# Designing a minibinder for a halobacterial output domain protein

The target was a halobacterial output domain-containing protein from Alicyclobacillus, possibly a single domain of it.

Target sequence: MLFHVGKVHISKNVLESSITAEDLVSAFAEYINGDWGEISSREEIENDAAIAFGDRIIGRYFSTEGHEFCITTHDGVTQIMTRNEVADLTRTF

Starting binder, 86 residues: SIKDLIKQAERLFEKLSEYNPPEDDDLSFKLLRKLFKTYLKRLKKSEKNEEAKEKVIKKLKELIQFLIIMLEGFDDEFEEEEEEEE

In silico complex, binder last:
Amino acid sequence: MLFHVGKVHISKNVLESSITAEDLVSAFAEYINGDWGEISSREEIENDAAIAFGDRIIGRYFSTEGHEFCITTHDGVTQIMTRNEVADLTRTF
Amino acid sequence: SIKDLIKQAERLFEKLSEYNPPEDDDLSFKLLRKLFKTYLKRLKKSEKNEEAKEKVIKKLKELIQFLIIMLEGFDDEFEEEEEEEE
């Protein structure tokens, strides 16, 4: 409702990690309800603007074992990926 | 009622078990179906514990929503080429 999720893709690195399917489902439920997890106040403001203008949205979550993973939406695709994968994706210049 | 919810969930699980996801999504879909079966087992075993039952129902609803969203995304991916196949 808040934004279009589009096609959901879970990265191979996440699938092969200790992050459980239960952790992923729980985080995704928060994400689609606008609970972005453990993000900064700046990122929270950026997400609000992104919803309005159709830019990238990001949520940051931790598995039961303490591994950080991210859910991000841009251009009709939602990707569940590791922190390092998001850093590579969002790097410009 | 709880019995009606279990019946509806079991019927949905059967439909999901017949679904063939795209190759790139096969592993993730298989893991989610396995979790679905696990939640159904927990729900049936929690008949006498209302707190445990409520928690499993919440998680099952979240899983079902996740699966529906994934399935909708697959349709979007194939819509240009598959819509004629009726």

The binder's second and third helices faced a site combining target strand residues, including Lys7 to Ile10, with helical residues, including Leu15, Ala21, Glu22, Val25, Phe28 and Ile32. Nothing was measured: all structures and effects on binding were computed. Each variant was made from, and compared with, the best design so far, called the parent. All mutations were in the binder.

## Variant 1: E62K+I69Y

With E62K+I69Y, predicted binding improved, and this variant became the parent. In helix 3, Lys62 reversed a charge but still lay against target Ala29. Tyr69, like the isoleucine before it, touched target Val5, Phe28 and Ile32. Its ring may have covered that nonpolar patch better, but neither mutation was tried alone.

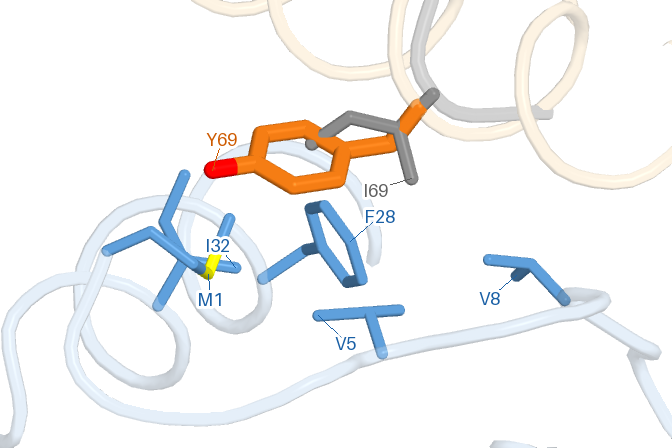
I69Y near target Val5, Phe28 and Ile32, with the old side chain gray, the new one orange and target residues blue. These views use one predicted model apiece and draw its polar contacts as dashes; the discussion ignores those that don't recur across predictions.

## Variant 2: S28V+K59R+F66V

S28V+K59R+F66V pushed predicted binding sharply downward, so the parent stayed. Val28 gained packing against target Ile10, and Arg59 preserved the salt bridge to target Glu22. However, Phe66 had reached target Val8, Ile10, Val25, Phe28 and Ile80, whereas valine reached only Phe28. Underfilling this hydrophobic pocket was the likeliest cause.

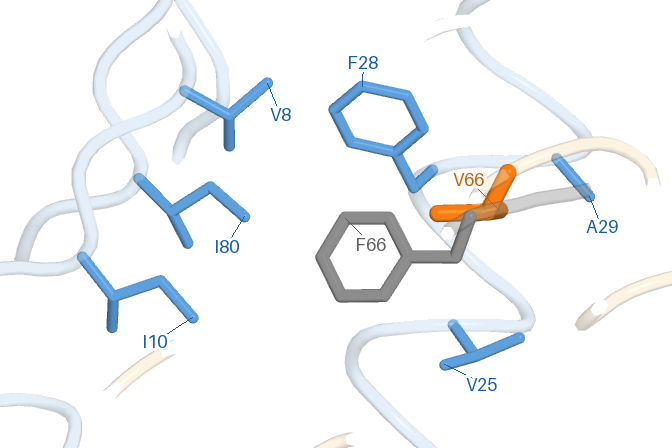
F66V with target Val8, Ile10, Val25, Phe28 and Ile80.

## Variant 3: D76E

Against the parent, D76E won on predicted affinity and was carried forward. Neither side chain, late in helix 3, touched the target consistently in this comparison, so contacts did not explain the gain. Glutamate generally suits helices better than aspartate, which may have helped.

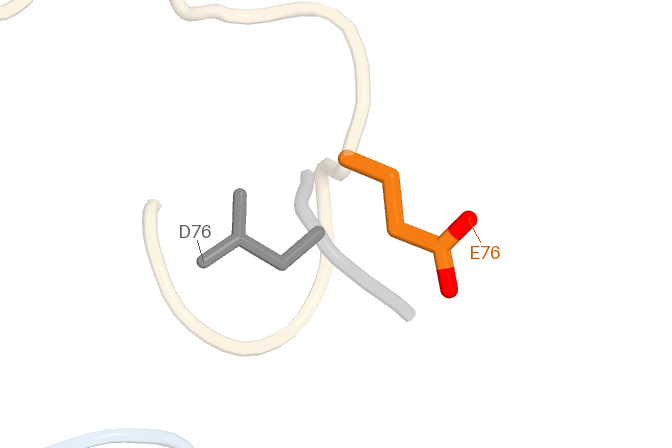
D76E, with no target residue close enough to draw.

## Variant 4: S28V+L32Q+F74E

For S28V+L32Q+F74E, predicted binding suffered badly, and the variant was dropped. Binder Ser28 had grazed target Ile10 and Leu15, binder Leu32 had grazed target Ala21 and Val25, and Phe74 had rested on target Lys7. The variant could not be placed reliably on the target. Making two hydrophobic side chains polar may have been costly, but no new contacts could be assessed.

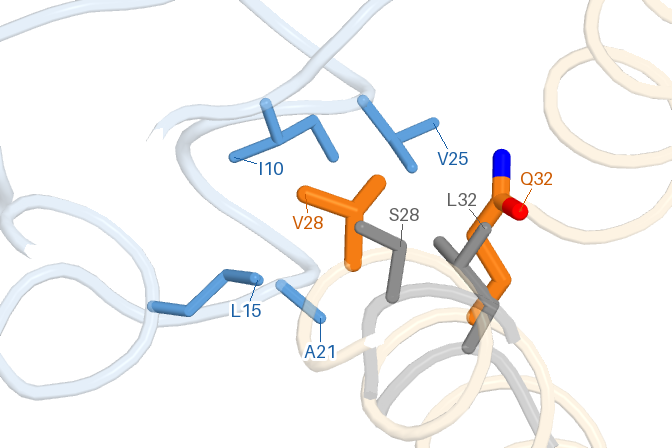
S28V+L32Q laid onto the parent's pose, near target Ile10, Leu15, Ala21 and Val25.

## Variant 5: D24N+L63A

D24N+L63A drove predicted binding far down and was discarded. Asn24, in helix 2, gained a hydrogen bond to the backbone of target Ile10, which aspartate had only brushed. Meanwhile, Ala63 largely lost leucine's contact with target Val25, and Phe66 lost target Val8. The shorter side chain may have loosened the hydrophobic center.

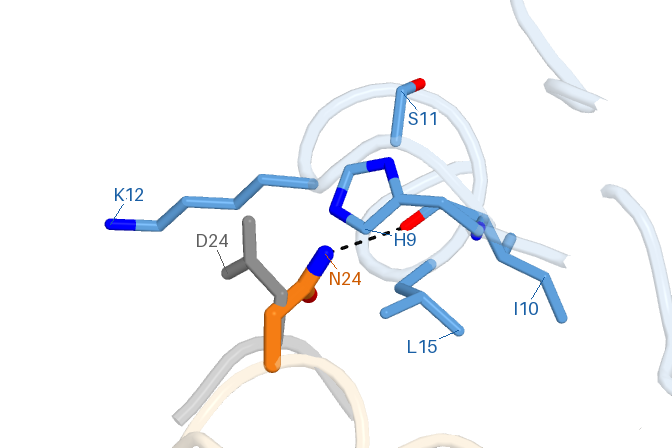
D24N beside target His9, Ile10, Lys12 and Leu15.

## Variant 6: E86N

E86N tied with the parent on predicted affinity and was not retained. This last residue of the binder had no lasting target contact in either form, consistent with its charge mattering little.

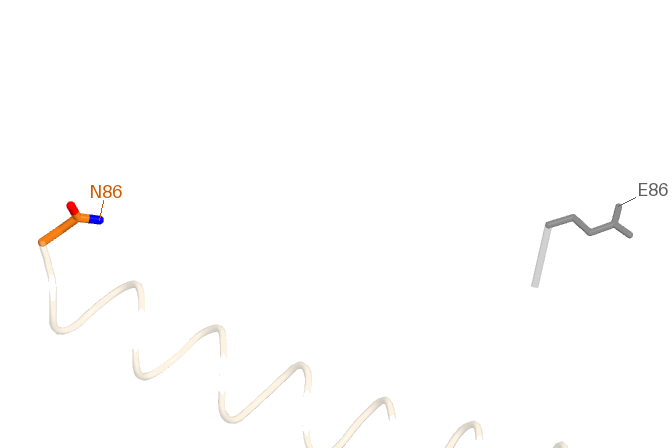
E86N, with the parent laid onto the new pose and no target residue close enough to draw.

## Variant 7: L27M+Y69F+F74Y

With L27M+Y69F+F74Y, predicted binding was essentially unaffected, and the parent remained. Met27 settled against target Leu15, which leucine had only skimmed. Phe69 kept target Val5, Phe28 and Ile32, and Tyr74 kept target Lys7. The rings apparently mattered more than their hydroxyl groups, although opposing effects could have canceled.

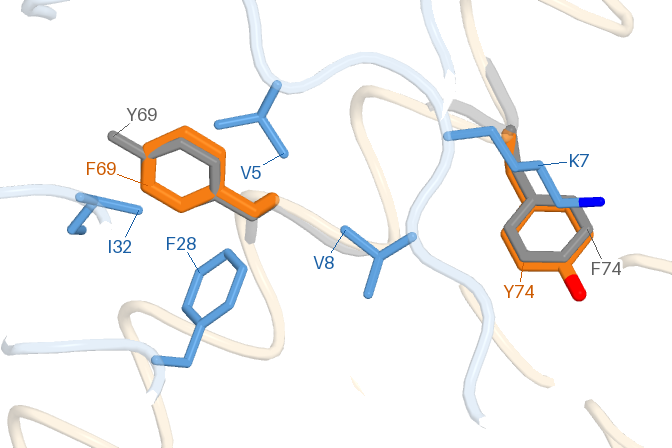
Y69F and F74Y with target Val5, Lys7, Phe28 and Ile32.

## Variant 8: Y39V+F74W

Y39V+F74W moved predicted binding downward and was set aside. Tyr39, in helix 2, had both packed against and hydrogen-bonded to target Glu22; the short, nonpolar valine did neither. Trp74 still touched target Lys7, but Met70 lost target Val8. Either mutation could have contributed.

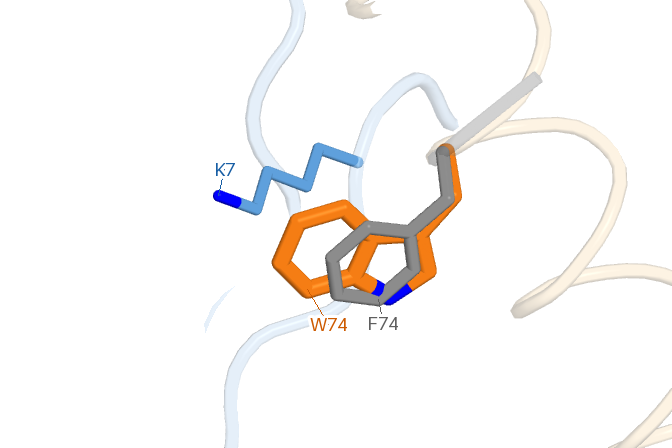
F74W beside target Lys7.

## Variant 9: P22D+L31M+E83R

P22D+L31M+E83R beat the parent on predicted affinity and replaced it. Leu31, in helix 2, had scarcely reached target Leu15 and Ala21, whereas the longer, flexible methionine packed against both and against target Leu24. Binder positions 22 and 83 had no persistent target contact before or after. Elsewhere, Asp24 gained a hydrogen bond to target His9, and Glu77 packed against target Lys7. Met31 was a plausible contributor, though it was not tested alone.

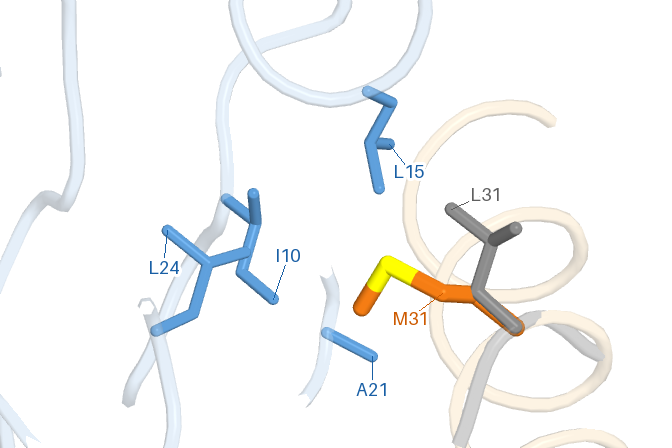
L31M with target Ile10, Leu15, Ala21 and Leu24.

## Variant 10: K59M+Y69M+E77D

Under K59M+Y69M+E77D, predicted binding suffered, so the parent stood. Met59 still touched target Glu22 but could not form lysine's salt bridge. The shorter Asp77 lost glutamate's salt bridge to target Lys7. Met69 kept target Val5 and Phe28 but exchanged target Ile32 for target Met1. The lost charge pairs offered one likely explanation.

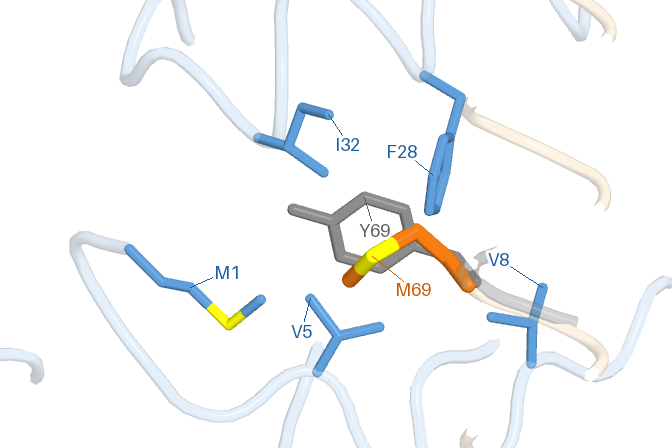
Y69M with target Met1, Val5, Phe28 and Ile32.

## Variant 11: L27D+Y39F

L27D+Y39F sent predicted binding steeply downward and was rejected. Asp27 gave up leucine's light contact with nonpolar target Leu15. Phe39 packed against target Ala21, Glu22 and Val25 but lacked the hydroxyl that had bonded to Glu22. Despite new packing nearby, binder Glu23, Asp24 and Asp25 lost their polar links to target Lys12, His9 and Lys7, respectively, suggesting that helix 2 sat differently.

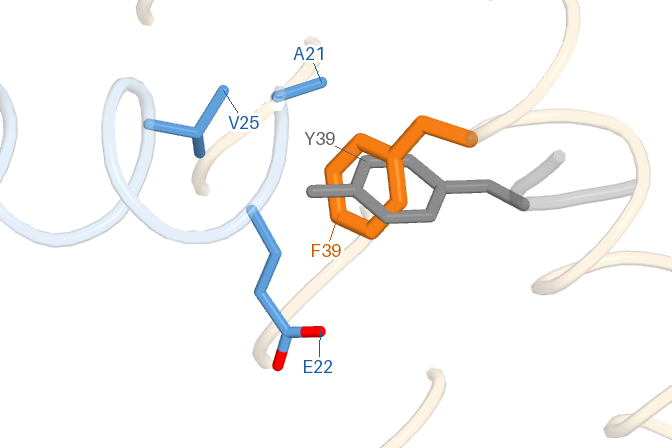
Y39F near target Ala21, Glu22 and Val25, with the parent laid onto the new pose.

## Variant 12: L35A+K62I+F66M

Against the parent, L35A+K62I+F66M lost heavily on predicted affinity and was dropped. Ala35 surrendered most of leucine's packing against target Ala21 and Glu22. Ile62 added target Val25 and Phe28 to its Ala29 contact, but Met66 no longer reached target Val8, Ile10 or Ile80. The binder shifted, and Tyr39 lost its hydrogen bond to target Glu22. As in variant 2, replacing the ring probably left the pocket poorly filled.

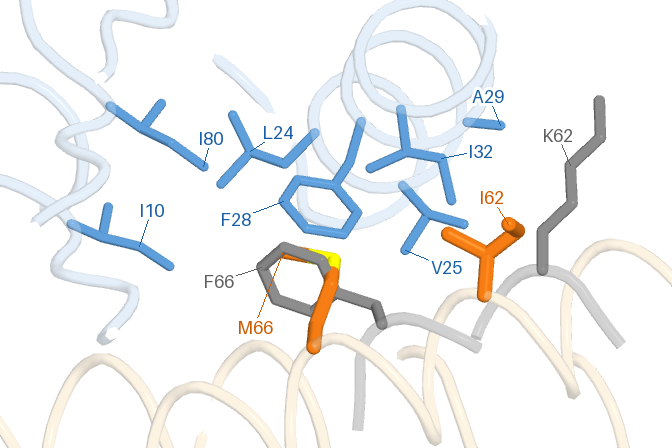
F66M and K62I with target Ile10, Val25, Phe28, Ala29 and Ile80.

## Variant 13: L27V+L35Y+R42M

With L27V+L35Y+R42M, predicted binding suffered greatly, and the parent was kept. Val27 lost touch with target Leu15, and Met42 forfeited arginine's salt bridge to target Glu22. Tyr35 packed more widely than leucine and hydrogen-bonded to the target backbone from Ile19 to Ala21. Yet the polar links of binder residues 23 to 25 vanished again, perhaps because the bulky ring displaced helix 2.

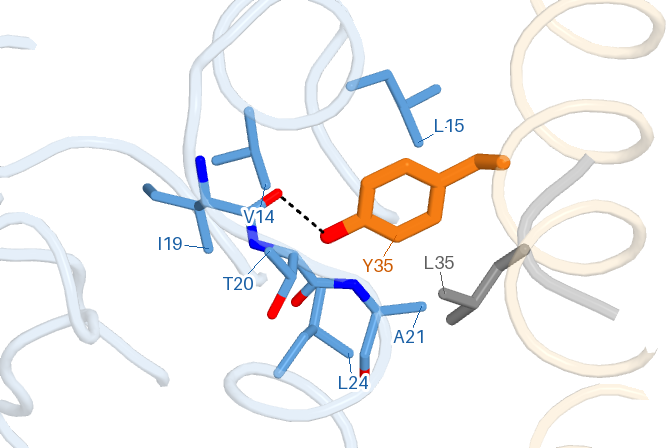
L35Y near target Leu15, Ile19, Thr20 and Ala21, with the parent laid onto the new pose.

## Variant 14: D24N

D24N left predicted binding about where it was and was not adopted. Asparagine kept aspartate's hydrogen bond to target His9 and added one to the backbone of target Ile10, while binder Glu23 lost its salt bridge to target Lys12. These effects may have balanced. The result pointed to L63A as the main problem in variant 5, although the parents differed.

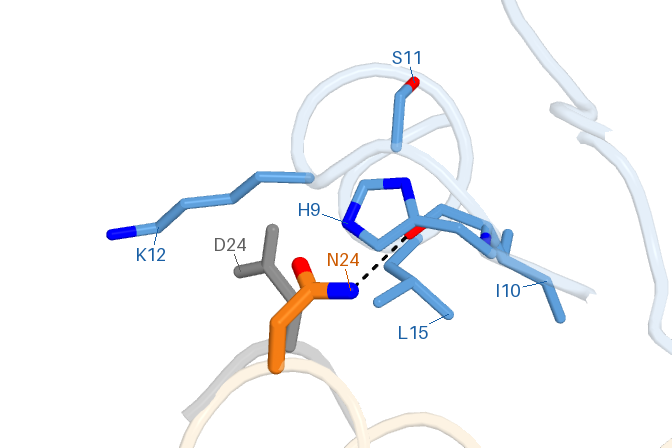
D24N with target His9, Ile10 and Lys12.

## Variant 15: D24Y+L32I+Q65V

D24Y+L32I+Q65V fell behind the parent on predicted affinity and was discarded. Tyr24 kept contact with target Lys12 but lost the hydrogen bond to target His9. Binder position 32 remained marginal, near target Val25. Val65 barely reached target Ile32, against which the longer glutamine had packed. Either loss might have explained the decline.

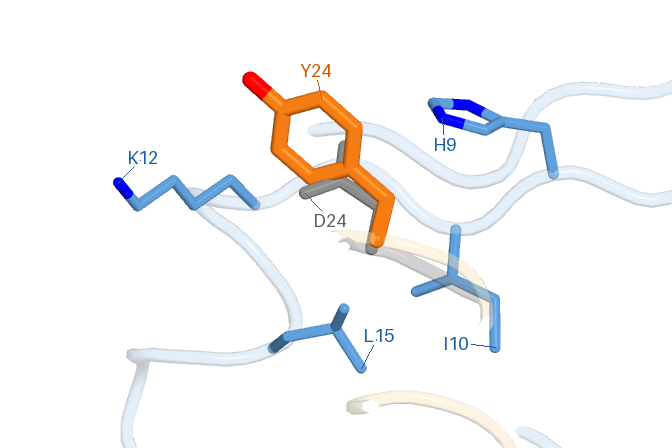
D24Y beside target His9, Ile10 and Lys12.

## Variant 16: L63M+Q65W+E77W

For L63M+Q65W+E77W, predicted binding suffered, leaving the parent in place. Met63, like leucine in this parent, only grazed target Val25. Trp65 lost glutamine's contact with target Ile32. Trp77 lay against target Lys7 but, being uncharged, could not keep the salt bridge. Added bulk apparently did not replace these interactions.

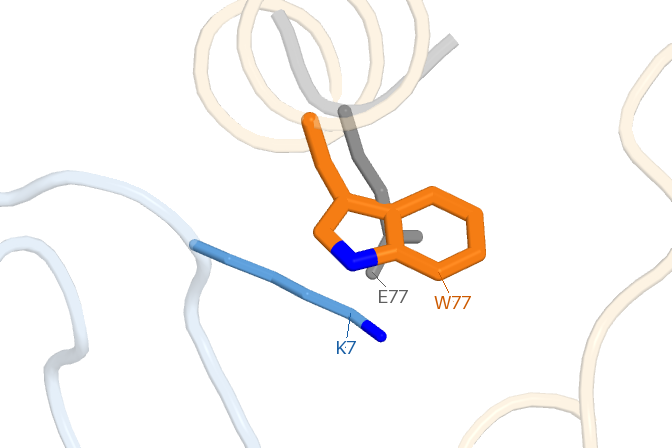
E77W beside target Lys7.

## What the target wants from a binder

The best design was variant 9, carrying P22D+L31M+E62K+I69Y+D76E+E83R. Its predicted binding was far better than that of the start, and its interface was modeled with confidence. In that structure, Glu76 also hydrogen-bonded to target His4.

Final sequence: SIKDLIKQAERLFEKLSEYNPDEDDDLSFKMLRKLFKTYLKRLKKSEKNEEAKEKVIKKLKKLIQFLIYMLEGFDEEFEEEEREEE

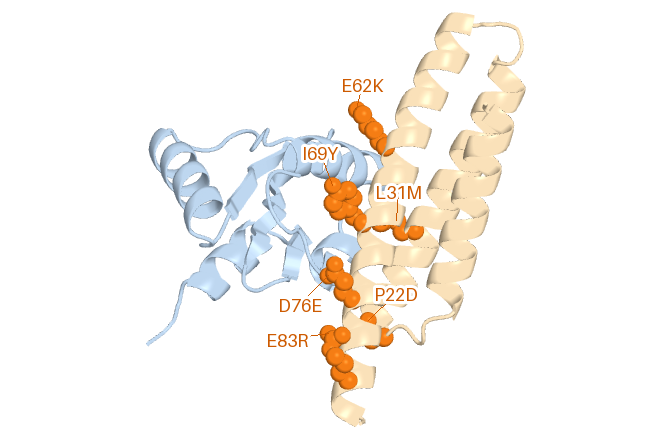
The final complex, with the target pale blue, the binder pale orange and side chains that differ from the start as orange spheres.

Most mutations came in groups, so these preferences were largely inferred. At the center, the predictions favored binder Phe66 in the hydrophobic pocket and an aromatic ring at position 69 over target Val5, Phe28 and Ile32. Binder Met31, Leu35 and Leu63 suited the nonpolar surface around target Leu15, Ala21 and Val25, with binder Gln65 reaching target Ile32.

Around that center, the predictions favored matched polar partners. Target Glu22 took a hydrogen bond from Tyr39 and salt bridges from Arg42 and Lys59. Target Lys7 paired with Asp25 and Glu77 beside an aromatic residue at binder position 74. Target Lys12 paired with Glu23, and target His9 accepted either Asp24 or Asn24.

The predictions argued against shrinking binder positions 35, 63 or 66, removing the partners of target Glu22 or Lys7, and gaining packing at the expense of the polar contacts at the start of helix 2.